Substitutions in a nanobody against a clostridial carboxymuconolactone decarboxylase-like protein

The target is a carboxymuconolactone decarboxylase-like domain-containing protein from Clostridia, possibly represented here by a single domain. The site is largely helical, spanning residues near the N-terminus, V33 to Q50, and L71 to M79. It mixes methionines and aromatic rings with polar and charged groups.

Target: MDFKEMMENFKKENGEIPKPLELLGQLDESLVVNHMTDMMFTYSKEAIPQKYKVLIALSAAIALGSQPCILNYTMRAKMAGASVQEIMEAFAIAKFSKAGTTLSSSLPALEWLVNNK

Starting nanobody: QVQLVESGGGLVQPGGSLRLSCAASGSNFRFSFNGWYRQAPGKQRELVAHITSFGITRYADSVKGRFTISRDNAKNTVYLQMNSLKPEDTAVYYCNEMQLKGLKGPPWIFLIEFSWGQGTQVTVSS

Co-folded model of the target and the binder:
């Protein structure tokens, strides 16, 4: 099967071709094929049920600060059966992880202040 | 509704070979990803091999060089050729089919819907 057939089928099934995949495919089809292949292999792992995979992706999106990803993973988490409470816990974990990074990143400044009172 | 039927399992001596087949119906097989998994008694089910609709394959380290996954779009069938079989390969083997689903808009997140067969027993013993 070739790339064009896959994109046409994806448009038929989903109503649109994702814009980044469409533009990247016009420049280098192999990058899109590799991306889709890796995505399918990633989500084929079974240790974590699909609902929790989406909650993990949501937490990663929150930590990275990607507004479109946060919205879409929130919607997908609901579709995968996550409760509002489960989604809010994923948010809380991501928020706290960033707070921890803030503390660690501040260490040189805190050390300087302690040593230069 | 997707239906997957495995066949080709059985009893074989160490060093022997078997070819498993998984016939799919009711699906958009040409555009799906397919896999073989196995579950030995008392163990978690584990991935054995994947094949994408593009023909890209991956194997568990324990079977590399001995097993080959392939697909035939004309017959809607996925195969697992198992050579140099060992007692450790004894398990129920399951095929699956993975269909890519997505939501509109950014980011274009894909959901993967899985369909599973009933399994076929492979026993490798003297």
């Amino acid at each position: 099967m070739d790339f064009k057939e896959m994109m046409e089928n994806f448009k038929k099934e989903n109503g649109e071709i994702p814009k980044p995949l469409e533009l990247l495919g016009q420049l280098d089809e192999s990058l899109v094929v590799n991306h889709m292949t890796d995505m399918m292999f990633t989500y084929s792992k079974e240790a974590i049920p699909q609902k929790y995979k989406v909650l993990i992706a949501l937490s990663a999106a929150i930590a990275l600060g990607s507004q479109p990803c946060i919205l879409n993973y929130t919607m997908r988490a609901k579709m995968a059966g996550a409760s509002v409470q489960e989604i809010m816990e994923a948010f809380a974990i991501a928020k706290f992880s960033k707070a921890g990074t803030t503390l660690s990143s501040s260490l040189p400044a805190l050390e300087w202040l302690v040593n230069n009172k | 509704q997707v239906q997957l039927v495995e066949s080709g399992g059985g009893l074989v001596q160490p060093g022997g070979s078997l070819r498993l087949s998984c016939a799919a119906s009711g699906s958009n097989f040409r555009f799906s990803f397919n896999g073989w998994y196995r579950q030995a008694p008392g163990k978690q089910r584990e991935l054995v091999a994947h094949i994408t609709s593009f023909g890209i394959t991956r194997y568990a380290d324990s079977v590399k060089g001995r097993f080959t996954i392939s697909r035939d779009n004309a017959k809607n069938t996925v195969y697992l050729q198992m050579n140099s079989l060992k007692p450790e390969d004894t398990a129920v083997y399951y095929c699956n089919e993975m269909q890519l689903k997505g939501l509109k808009g950014p980011p274009w997140i894909f959901l993967i819907e899985f369909s599973w067969g009933q399994g076929t027993q492979v026993t490798v013993s003297s």

All structures and binding outcomes are computed, and none has experimental support. Numbering is sequential along each chain, with no antibody scheme applied. Each mutant is made from and compared with the working design, the best so far, and substitutions always refer to the binder.

1. As a result of I56L and P106L, predicted affinity is essentially neither gained nor lost. In CDR2, L56 packs against target T37, which isoleucine only grazed. In CDR3, L106 brushes target N14 and M75, where proline had no steady contact. Neighboring contacts are traded as well, and the starting nanobody remains the working design.

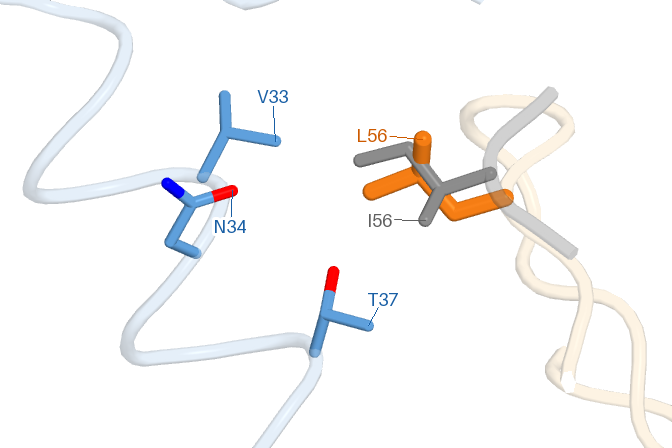
I56L near target V33, N34 and T37, with the old side chain gray, the new one orange and target residues blue. Here and below, any dashes link polar atoms that lie close in one sampled model; a bond that most other predictions lack is treated as absent in the text.

2. Following R58K and L100Y, the target is predicted to be bound far worse, and both are discarded. Originally, R58 in CDR2 rests on target F41, and L100 in CDR3 on target F10 and M39. The mutant has no reliable pose to inspect. Lysine lacks arginine's flat guanidinium group and tyrosine may crowd the leucine's site, so either could be responsible.

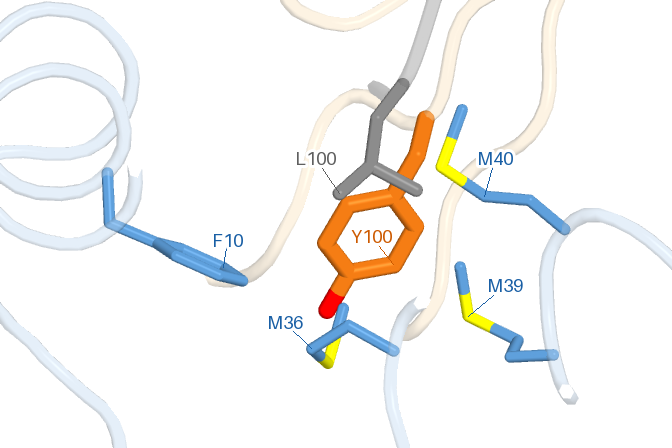
L100Y with target F10, M36, M39 and M40.

3. Carrying R58N and G102Q, the binder is predicted to bind far worse, and the working design stands. Asparagine is much shorter than the arginine that reaches target F41, and glutamine adds a side chain where the CDR3 backbone hydrogen-bonds to target N14. Again the pose is uncertain. Both large losses involve R58, which suggests that it matters, although neither isolates it.

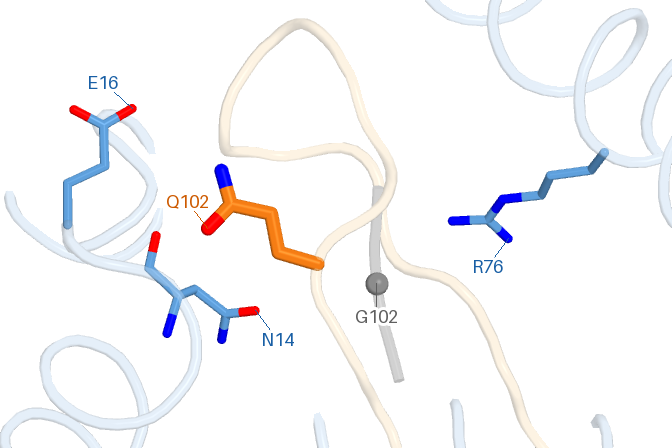
G102Q with target N14, E16 and R76.

4. The predicted outcome for G102H and I112L, both in CDR3, is a wash. H102 keeps the backbone hydrogen bond to target N14 and packs against F10, N14 and E16, so glycine appears dispensable here. L112 adds target M39 to the existing Y43 contact, while binder F110 loses target L21. Neither substitution is kept.

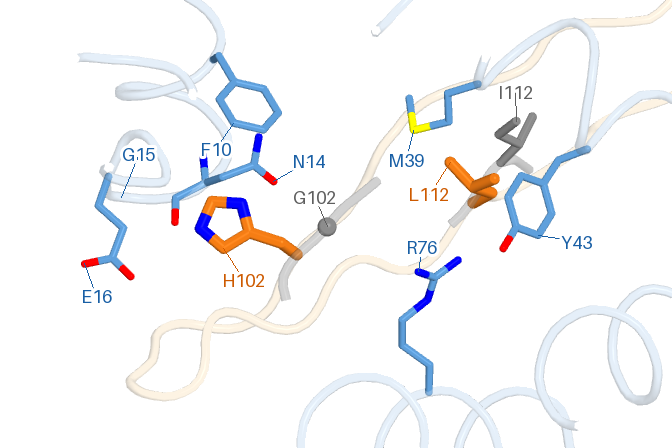
G102H and I112L with target F10, N14, G15, E16, M39, Y43 and R76.

5. When K101Y and F110D are modeled in CDR3, the complex is destabilized, and the pair is dropped. K101 only grazes target N14, whereas F110 lies against the hydrophobic F10, L21 and M39. Swapping that ring for a carboxylate could be costly, but without a trustworthy pose the cause remains open.

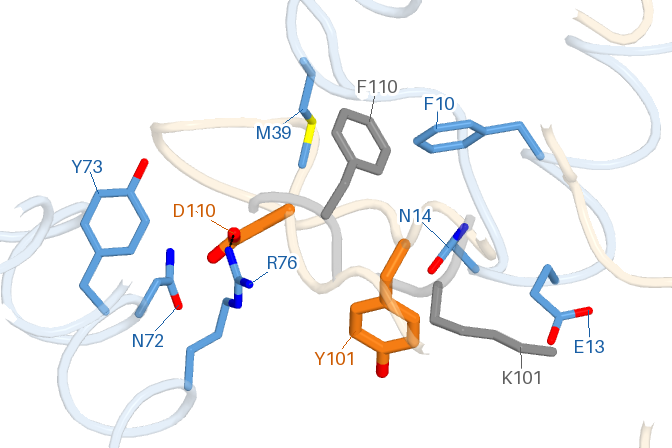
F110D and K101Y with target F10, E13, N14, M39, N72, Y73 and R76.

6. As a result of P107Y and F110D, predicted affinity hardly changes, and neither is adopted. In CDR3, Y107 retains proline's contact with target P68 but loses N72. D110 gives up the hydrophobic contacts for a hydrogen bond to target N72 and a salt bridge with R76. Aspartate can therefore be accommodated, so the previous loss may reflect K101Y or that particular combination.

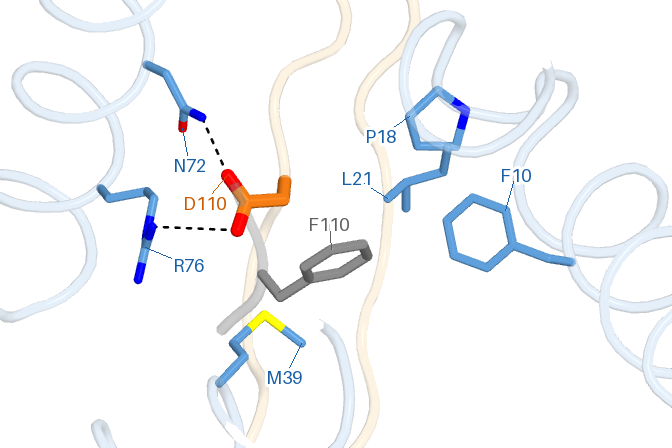
F110D with target F10, P18, L21, M39, N72 and R76.

7. Following L103R and L111V in CDR3, the target is predicted to be bound better, and this mutant becomes the working design. R103 packs against target M79 as leucine did, plausibly through its aliphatic stem. V111 also reaches M79, where leucine had no steady partner, and so does binder I109. Elsewhere, binder R58 gains a salt bridge with target D38 and framework Q44 a hydrogen bond to the target E46 backbone, while some CDR3 contacts lapse. The gain may come from this resettling and cannot be assigned to either substitution.

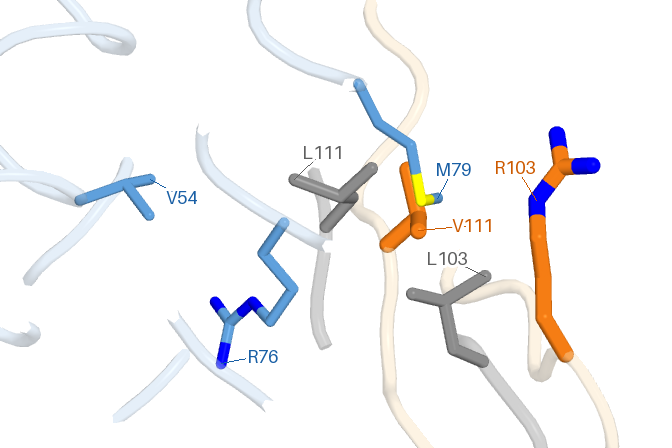
L103R and L111V with target V54, R76 and M79.

8. Carrying K101S and P107R in CDR3, the binder is predicted to bind worse, so both are rejected. In the current working design, K101 forms a salt bridge with target E13, while serine merely brushes N14. R107 touches target L71 just as proline did. CDR1 also shifts: N28 loses its hydrogen bond to target N9, and R30 trades target E5 for E13. The lost lysine pairing or altered loop geometry could contribute.

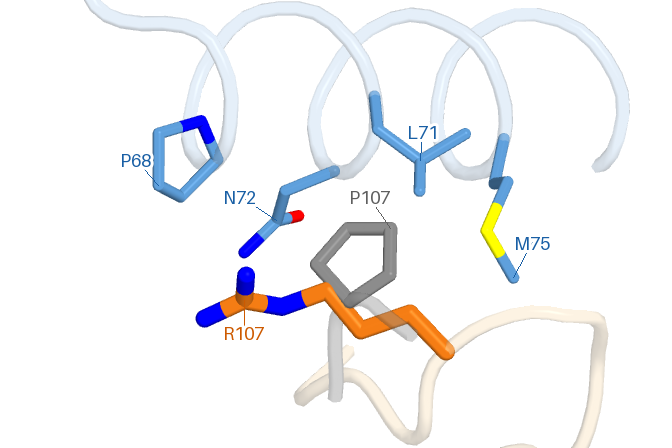
P107R with target P68, L71, N72 and M75.

9. The predicted outcome for R30N and K104R is about even, leaving the working design in place. In CDR1, R30 packs against target M1 and pairs with E5, whereas N30 hydrogen-bonds to the target M6 backbone. Binder F31 moves from target M1 and E5 toward M7, F10 and M36. In CDR3, R104 loses lysine's contact with target G15. The E5 salt bridge thus seems replaceable.

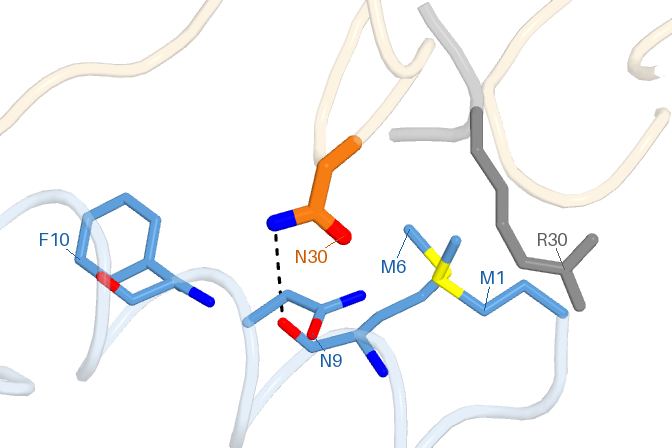
R30N with target M1, M6, N9 and F10, the old binder laid onto the new pose.

10. When Q99K and W108F are modeled in CDR3, the complex is stabilized, and both enter the working design. K99 grazes target E13 and M40, where glutamine had no steady contact. F108 stays against target N14 and E16 but gives up tryptophan's packing on F10 and P18 and its hydrogen bond to E16. The contacts do not explain the gain, and neither substitution is isolated.

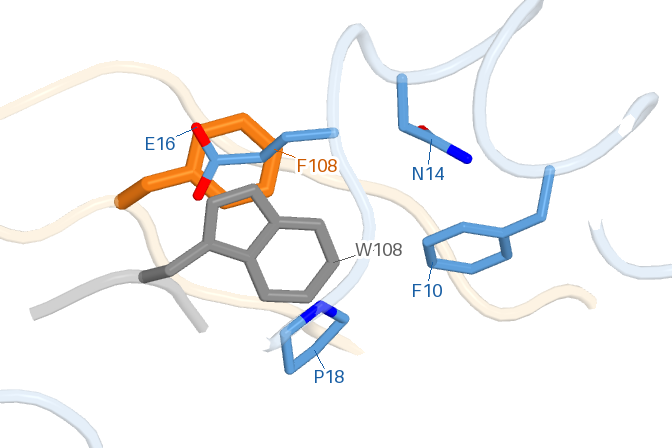
W108F with target F10, N14, E16 and P18.

11. As a result of R30E and I109V, predicted affinity is lost, and neither is carried forward. In CDR1, E30 hydrogen-bonds to target N9 but forfeits the E5 salt bridge and sits near the like-charged E13. Since neutral asparagine was tolerated, repulsion is a likelier cost than the missing bridge. In CDR3, the shorter V109 keeps target M75 and picks up R76 but loses N72 and M79, which may also matter.

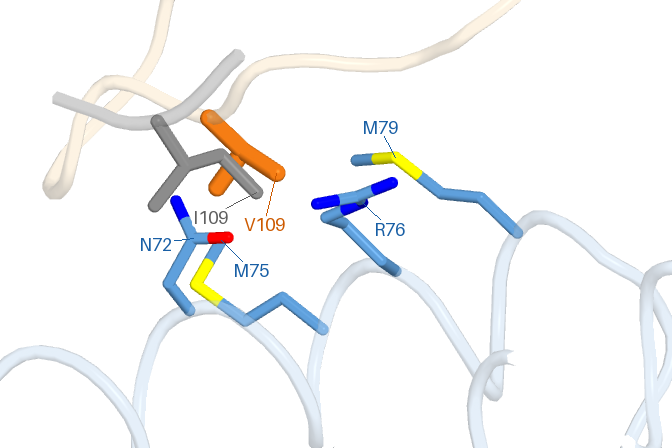
I109V with target N72, M75, R76 and M79.

12. Following F108W and F114K in CDR3, the target is predicted to be bound far worse, and the pair is discarded. The restored tryptophan leaves target N14 and E16 to pack on P18, with a backbone hydrogen bond to N72. K114 exchanges packing on target Q50 for a salt bridge with E46 and a hydrogen bond to the Y43 backbone. Earlier working designs tolerated W108, so losing the ring at 114 may be important, though the effects are not separated.

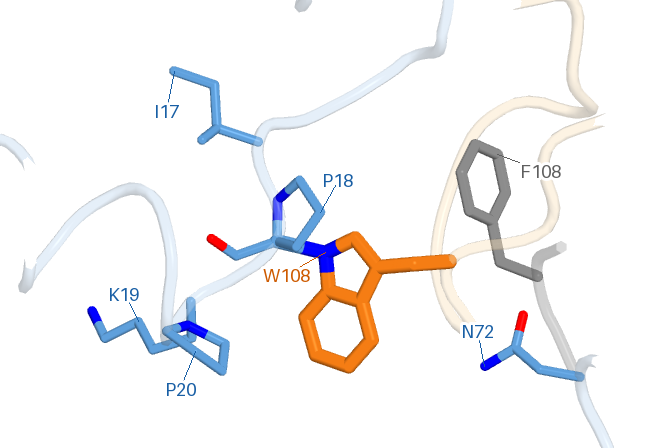
F108W with target I17, P18, K19, P20 and N72, the old binder laid onto the new pose.

13. Carrying S53P alone, the binder is predicted to bind better and becomes the working design. In CDR2, serine barely reaches target M1 and M6, while proline packs against both. Its nonpolar ring presumably suits the methionines better than a hydroxyl does, and it may also stiffen the loop.

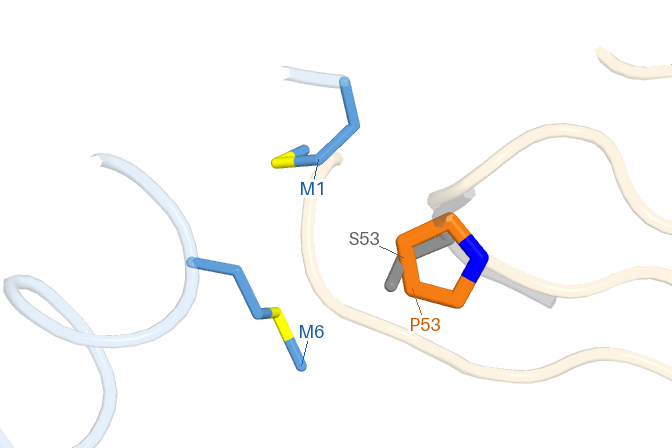
S53P with target M1 and M6.

14. The predicted outcome for T57A and K101R is a wash, and neither is retained. Position 57 in CDR2 has no steady target contact with either side chain. In CDR3, R101 forms a salt bridge with target E13, whereas K101 in this working design only skims N14. The exposed charge pair may gain little over solvation.

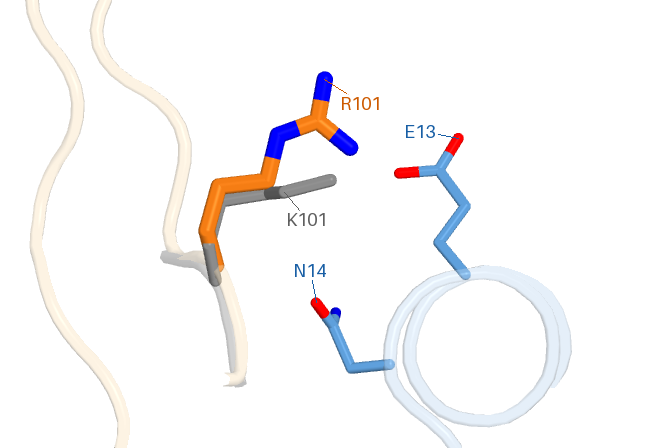
K101R with target E13 and N14.

15. When T52S and G105L are modeled, the complex is about as stable as before, and the working design is unchanged. In CDR2, S52 preserves threonine's contact with target T37, suggesting that the methyl group is dispensable. In CDR3, L105 only brushes target M79, where glycine had no steady contact.

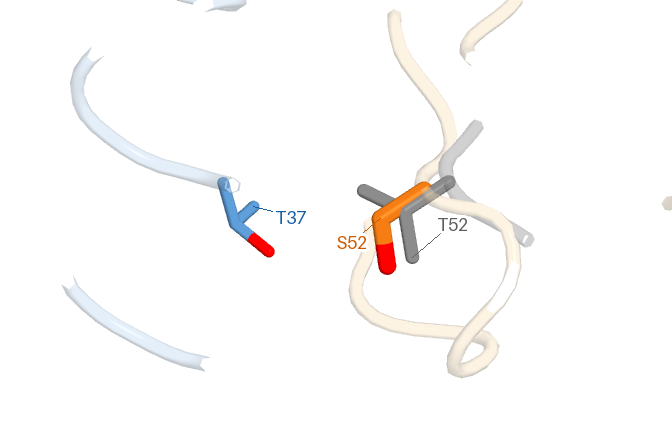
T52S with target T37.

The best design overall is mutant 13, which carries S53P, Q99K, L103R, W108F and L111V. It is predicted to bind far better than the starting nanobody, with moderate confidence in the modeled interface.

Final nanobody: QVQLVESGGGLVQPGGSLRLSCAASGSNFRFSFNGWYRQAPGKQRELVAHITPFGITRYADSVKGRFTISRDNAKNTVYLQMNSLKPEDTAVYYCNEMKLKGRKGPPFIFVIEFSWGQGTQVTVSS

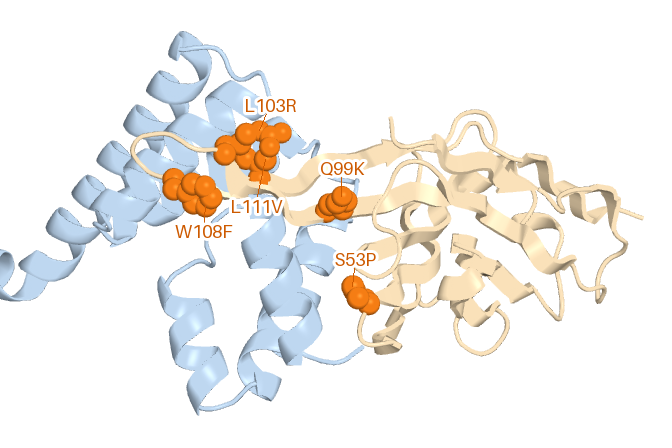
The final complex, with the target pale blue, the binder pale orange and side chains that differ from the start as orange spheres.

The predictions favor broad nonpolar coverage of this target. Binder F31, P53 and F54 cover target M1 and M6, with proline at 53 the only improvement traced to one substitution. Binder F33, H50, M98, L100 and I112 cover the M39 to Y43 stretch, while R103, I109 and V111 present aliphatic surface to target M75 and M79. The favored design also has phenylalanine at 108, beside target N14 and E16, and at 114, against Q50.

Polar contacts complement this packing: binder R58 pairs with target D38 while resting on F41, the backbone at 102 bonds to target N14, and framework Y37, Q44 and R45 engage target S44 and E46. On the evidence of paired substitutions, the predictions argue against replacing R58, placing an acid at 30 near target E13, or putting lysine at 114, and they advise caution with tyrosine at 100 or 101. Added contacts, including salt bridges, do not reliably improve predicted binding.